How does a small binder grip a surface where oily side chains lie among charges and tyrosine hydroxyls? Covering the greasy parts is favorable, but polar groups that lose their water need new partners. The surface here belongs to a bacterial MarR family winged helix-turn-helix transcriptional regulator. All structures and binding effects described are computed, not measured.

The target: MYKPLLDKIGVTYPQYLALLVLWEHGRVSVKKMGELLYLDSGTLTPMLKRMQEQGLVICERSQEDERVVLVSLTEKGASLRDKA

The starting binder, 72 residues with two helices: SIRRRMLRIILRMLVRTFRRLQAAERMRNRIENGPDPGSEEAQIMLEILEDMEEYFEYMLEILDELYAELMN

In silico complex, binder last:
């Protein structure tokens, strides 16, 4: 059912949508990403952890507000934009 | 910005279309694995669901392409 691209890079479609957000915005909070994708934290947090384990994103707490978690692309995650 | 607002709208459409595709796939699997998949009613419904899945997959392709064009 999914496109060969998704199988090639090893992501699910929701993970691909998260990459679309990051390719446009560069760096966003987990809260903002959930709002854009209509995903709650119970779904989004494990998804982002898996993406971090795959080397696609980095999740880190904001220096300004430790209750805020920010998501950004790794070099690998940024490079996948050319294939999409 | 207008461009950013349009990208947000298209992203919302991608999410919605994907959820509808998943729902159709789940219903098709439920009928195929159900008690009477060979009935006339089941076969008609399976044909409708396959057409819906093809339509949603096509919409995802169009929306993905539009999103990519607007990001450039």
């Amino acid at each position: 059912m999914y496109k060969p691209l998704l199988d090639k890079i090893g992501v699910t479609y929701p993970q691909y949508l998260a990459l679309l957000v990051l390719w446009e915005h560069g760096r966003v909070s987990v809260k903002k990403m959930g709002e854009l994708l209509y995903l709650d934290s119970g779904t989004l947090t494990p998804m982002l952890k898996r993406m971090q384990e795959q080397g696609l994103v980095i999740c880190e707490r904001s220096q300004e507000d430790e209750r805020v978690v920010l998501v950004s692309l790794t070099e690998k995650g940024a490079s996948l934009r050319d294939k999409a | 910005s207008i461009r950013r607002r349009m990208l947000r709208i298209i992203l919302r459409m991608l999410v919605r279309t994907f959820r509808r595709l998943q729902a159709a796939e789940r219903m098709r699997n439920r009928i195929e694995n159900g008690p009477d998949p060979g009935s006339e009613e089941a076969q008609i419904m399976l044909e409708i669901l396959e057409d819906m899945e093809e339509y949603f997959e096509y919409m995802l392709e169009i929306l993905d392409e539009l999103y990519a064009e607007l990001m450039n």

Every replacement is in the binder, and each mutant is made from, and judged against, the best design so far.

The first mutant combines D64→F and Y67→R in helix 2. D64 hydrogen-bonds to target Y13 and rests on Y16, while Y67 lies against target L20 and hydrogen-bonds to E24. The bottom line is poorer predicted binding. No reliable bound structure emerges, but phenylalanine cannot keep the aspartate's hydrogen bond, and arginine may cover a leucine less well than a ring does.

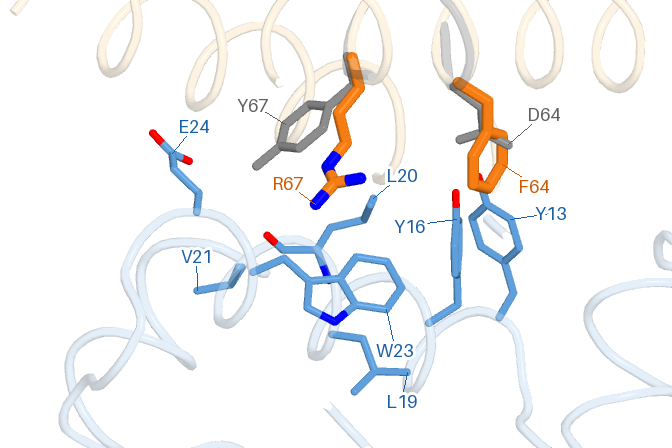
D64→F and Y67→R on the earlier pose near target Y13, Y16, L20 and E24, with old side chains gray, new ones orange and target residues blue. The close-ups each come from a single predicted structure, whose polar contacts are dashed; the text goes by what most predictions agree on, which may be fewer bonds.

Next come L11→F and F18→G in helix 1, where L11 touches target L37 and F18 meets target Y13 and P14. Against the starting design, this mutant is predicted to be much the weaker binder. Its placement is uncertain. Glycine removes a ring and tends to loosen helices, while the new phenylalanine may crowd its neighbors.

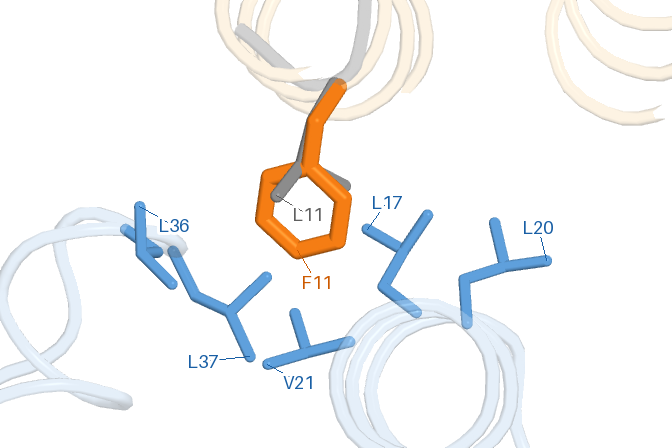
L11→F on the earlier pose, by target L17, L36 and L37.

F18→I revisits that ring over target Y13 and P14, together with E57→R in helix 2, where the glutamate grazes target M1 and K3. The predicted effect is a large reduction in binding, with no dependable pose. Isoleucine lacks a flat face, and arginine may repel target K3.

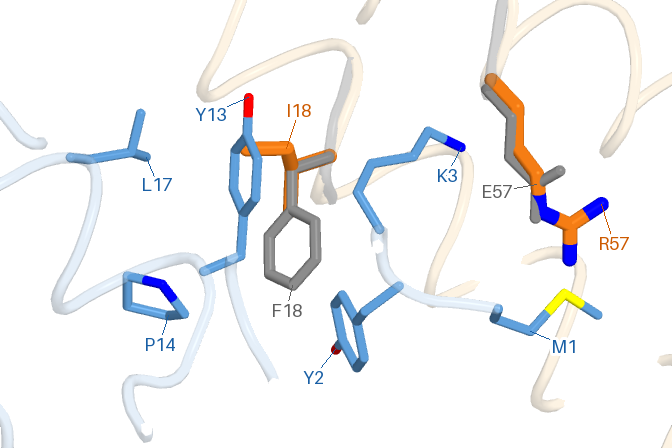
F18→I and E57→R on the earlier pose, near target K3, Y13 and P14.

L14→Q changes a helix 1 contact with target L17, and M71→L changes a helix 2 contact with target W23 and R81. The prediction is greatly improved binding, making this the best design so far. Q14 still touches L17, but also lies against target Y13 and hydrogen-bonds to it. L71 meets target W23 and E24, with a backbone hydrogen bond to R81. Binder L11 also gains contact with target L17. Both new side chains plausibly suit a partly polar surface, though neither can be credited alone.

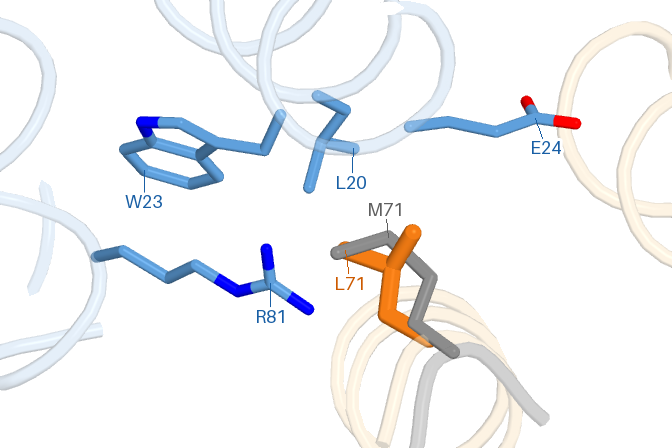
M71→L beside target W23, E24 and R81.

In helix 1, R16→M alters a residue with no lasting target contact, and F18→H alters the ring against target Y13 and P14. This mutant is probably the stronger binder, and both replacements are kept. M16 stays off the target, and H18 preserves the ring contacts, suggesting that a smaller, more polar ring fits. Binder D64 shifts its hydrogen bond from target Y13 to Y16 and reaches Y2. Q14 loses its bond to Y13, so that bond appears dispensable.

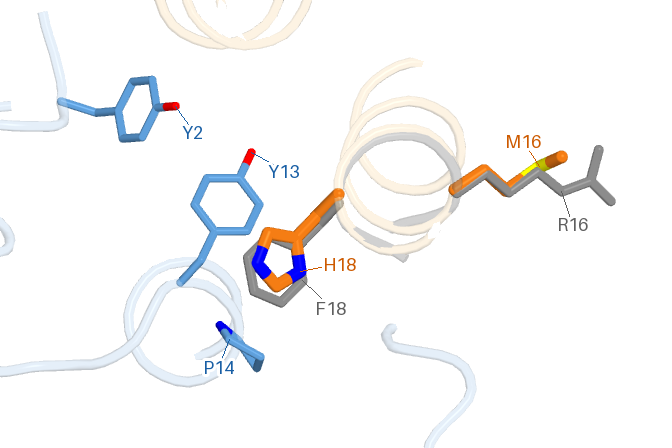
F18→H and R16→M, with target Y2, Y13 and P14.

R4→M replaces a helix 1 arginine that forms a salt bridge with target E24 and leans on H25. The computed effect on binding is a steep reduction. No trustworthy pose remains. Methionine offers length without charge, so the lost salt bridge is the likely cause.

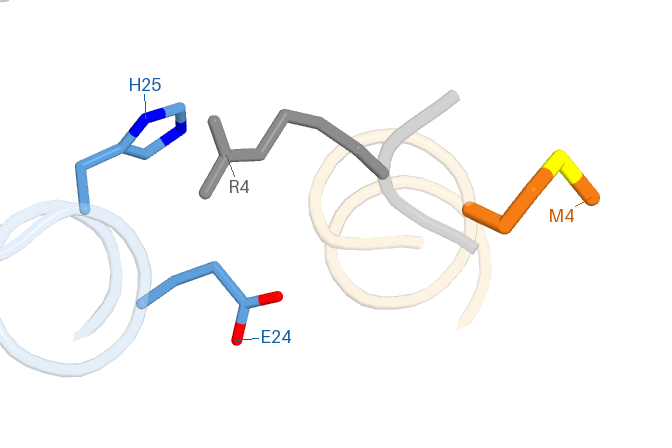
R4→M near target E24 and H25.

Q14→M and Y67→V act on both helices: Q14 touches target Y13 and L17, and Y67 spans target L20 and E24. The upshot is far poorer predicted binding, without a settled pose. Valine lacks tyrosine's reach and hydroxyl, and methionine lacks glutamine's polar tip; either could matter.

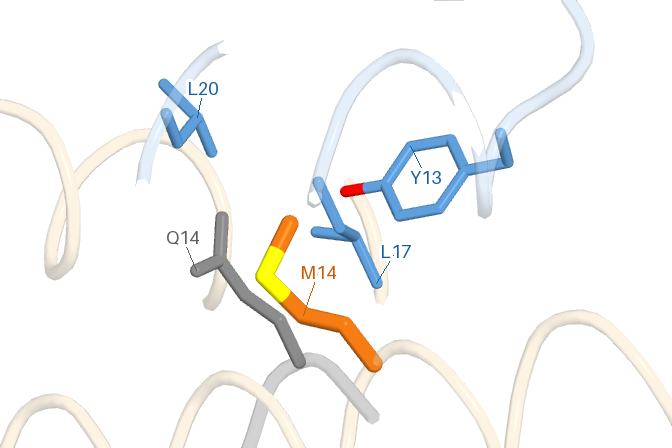
Q14→M among target Y13, L17 and L20.

R19→V removes a helix 1 arginine that hydrogen-bonds to the backbone of target Y38, while E61→Q neutralizes a helix 2 residue touching target Y2. This mutant is expected to bind much more weakly. V19 has no consistent target contact, although Q61 bonds to the backbone of target M1. That bond apparently cannot offset losing the arginine, the negative charge, or both.

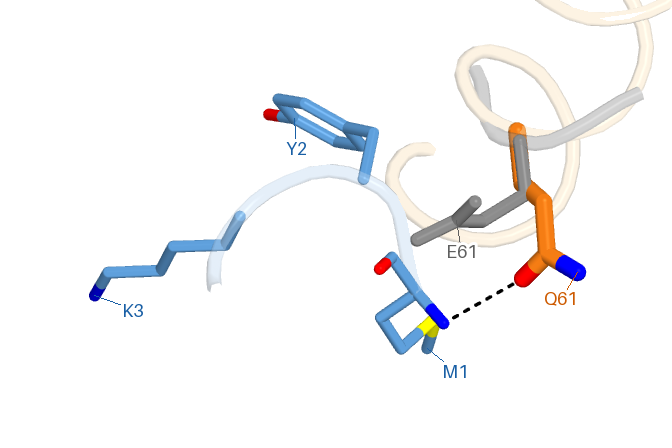
E61→Q beside target M1, Y2 and K3.

A68→M lengthens a helix 2 side chain that makes no regular contact with the target. The predicted effect is an improvement, and the replacement is carried forward. M68 reaches target W23, and binder N72 gains a hydrogen bond to target R81. Flexible methionine probably covers tryptophan surface that alanine leaves bare.

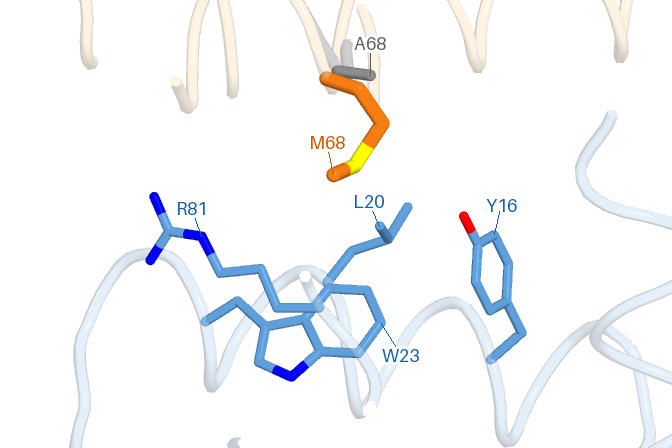
A68→M with target Y16, L20, W23 and R81.

R12→A shortens a helix 1 residue lying against target Y38. Predicted binding comes out about the same, and R12 stays. Alanine still touches Y38, which suggests that the useful contact is close to the backbone and needs no charge.

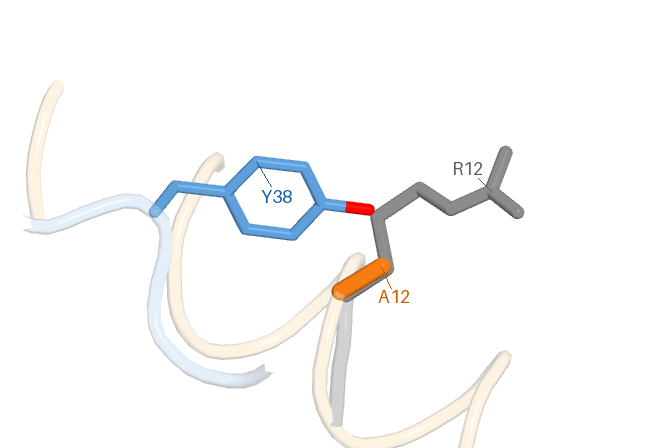
R12→A next to target Y38.

D64→A and L71→K both fall in helix 2. D64 touches target Y2 and Y16, hydrogen-bonding to the latter, and L71 sits against target W23, E24 and R81. The mutant is probably a far weaker binder. A64 only brushes Y2, K71 brings positive charge close to R81, and binder L7 loses contact with target E24. Lost packing and charge repulsion are both plausible causes.

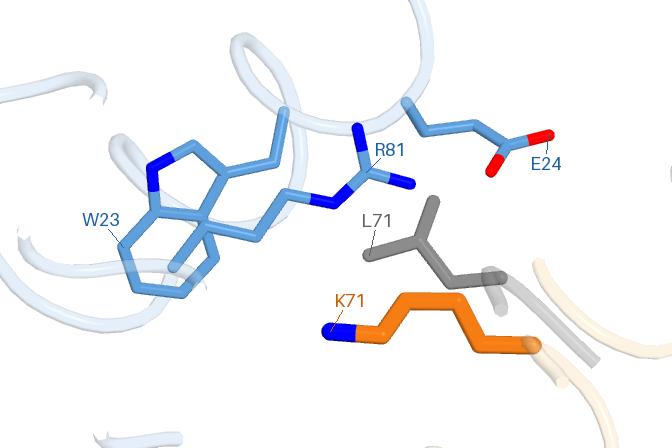
L71→K near target W23, E24 and R81.

L7→V shortens a helix 1 contact with target E24, and L60→Y enlarges a helix 2 contact with target Y2 and Y13. The modelled effect is a sharp drop in binding, with no credible pose. Valine may fall short, or tyrosine may be too bulky beside the target's rings.

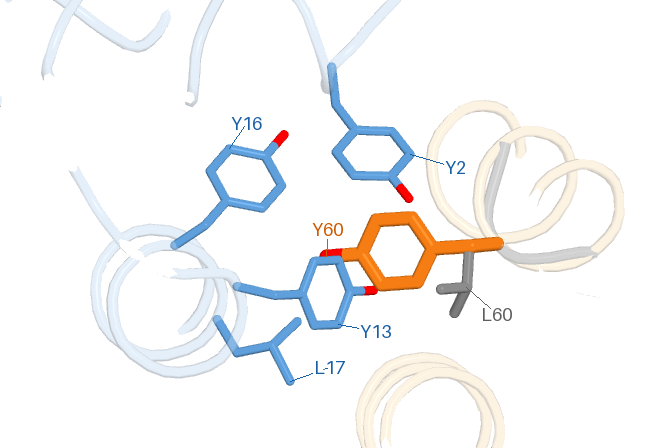
L60→Y on the earlier pose, among target Y2, Y13, Y16 and L17.

R20→V changes a helix 1 residue with no persistent target contact. The result is much poorer predicted binding and an uncertain pose. Contacts do not explain this; valine's low preference for helices might unsettle the binder itself.

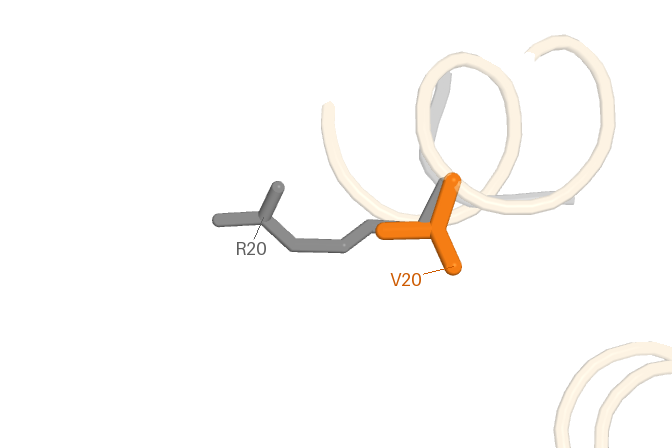
R20→V on the earlier pose, with no target residue close enough to draw.

V15→F and M16→F add neighboring rings to helix 1. V15 nestles against target L37 and Y38, whereas M16 makes no stable contact. This mutant is predicted to bind far less well and has no reliable placement. Crowding at position 15 is a reasonable guess, but position 16 may contribute.

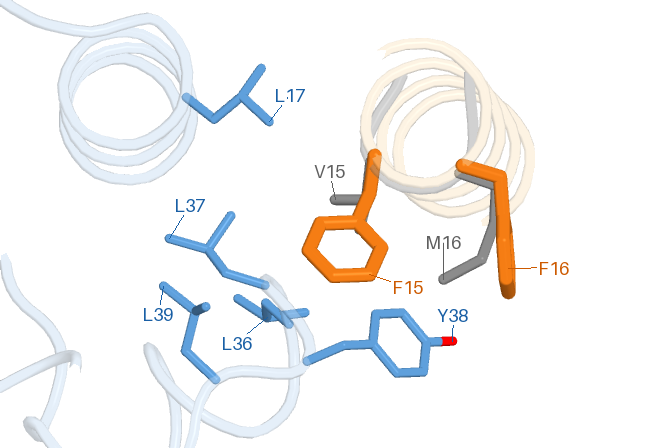
V15→F and M16→F on the earlier pose, near target L37, Y38 and L39.

R12→F puts a ring in place of the arginine against target Y38. The predicted effect on binding is a large reduction, and no clear pose is found. Since alanine is tolerated here, the rigid ring is a likelier culprit than the lost charge.

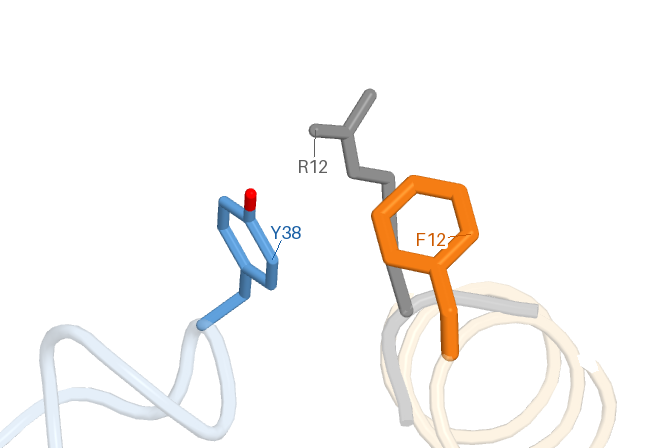
R12→F beside target Y38.

Q14→M returns, now with M68→L; Q14 rests on target Y13 and L17, and M68 on target W23. The bottom line is far poorer predicted binding, again without a convincing pose. Both mutants containing M14 fare badly, which casts suspicion on it, but it is never tried alone, and leucine may reach W23 less well.

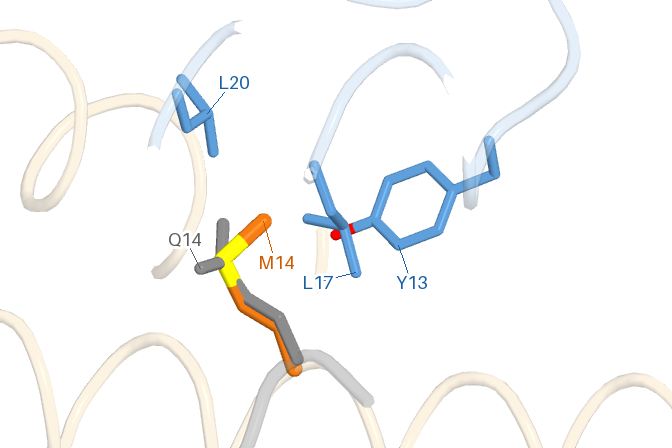
Q14→M on the earlier pose, by target Y13, L17 and L20.

V15→W enlarges the valine against target L37 and Y38. This mutant is probably much the weaker binder. The model cannot place it with confidence. As a lone replacement, it strengthens the inference that position 15 has little room for a ring.

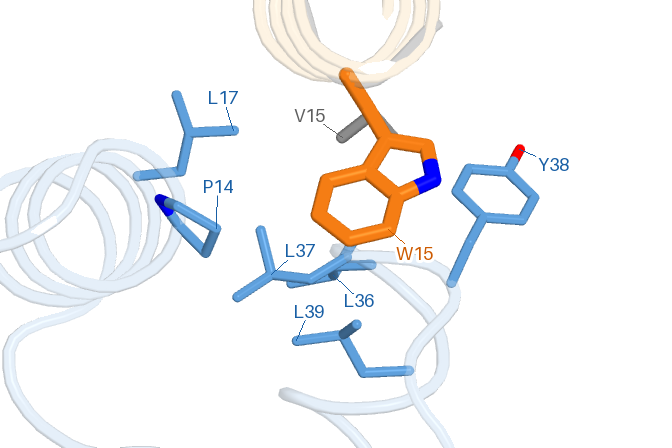
V15→W on the earlier pose, near target L17, L37, Y38 and L39.

The best design overall carries L14→Q, R16→M, F18→H, A68→M and M71→L. Its interface is modelled with confidence, and it is predicted to bind far better than the starting design.

Its sequence: SIRRRMLRIILRMQVMTHRRLQAAERMRNRIENGPDPGSEEAQIMLEILEDMEEYFEYMLEILDELYMELLN

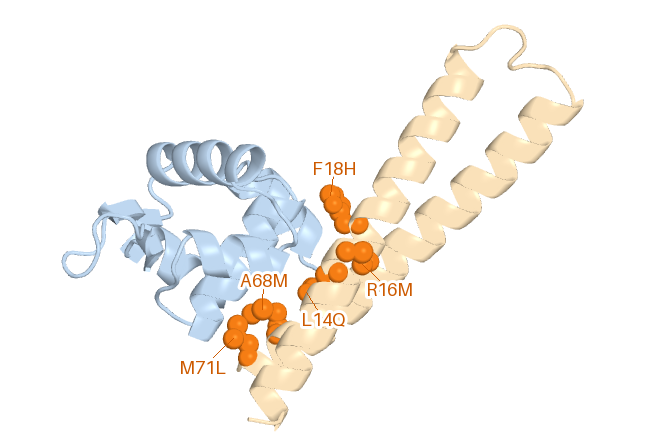
The final complex, with the target pale blue, the binder pale orange and side chains that differ from the start as orange spheres.

Along binder helix 1, the predictions favor a positive charge at position 4 for target E24, and a compact side chain at 15 against target L37 and Y38. Position 12 accepts arginine or alanine. The favored design also has leucines at 7 and 11, glutamine at 14 and a ring at 18 around target Y13, and arginine at 19 reaching the backbone of target Y38, although these positions are changed only in pairs.

Along helix 2, the clearest predicted preference is methionine over alanine at 68, covering target W23. Paired replacements more tentatively support glutamates at 57 and 61 near the target's N-terminus, leucines at 60 and 71, aspartate at 64 bonding to target Y16, and tyrosine at 67 spanning target L20 and E24.

The predictions argue against large rings at binder positions 12 and 15, losing the charge at 4, and valine at 20, even though that position makes no steady contact. Positive charge facing target K3 or R81 is also suspect. Overall, they favor closely fitted packing with polar partners left in place, over simply adding hydrophobic bulk.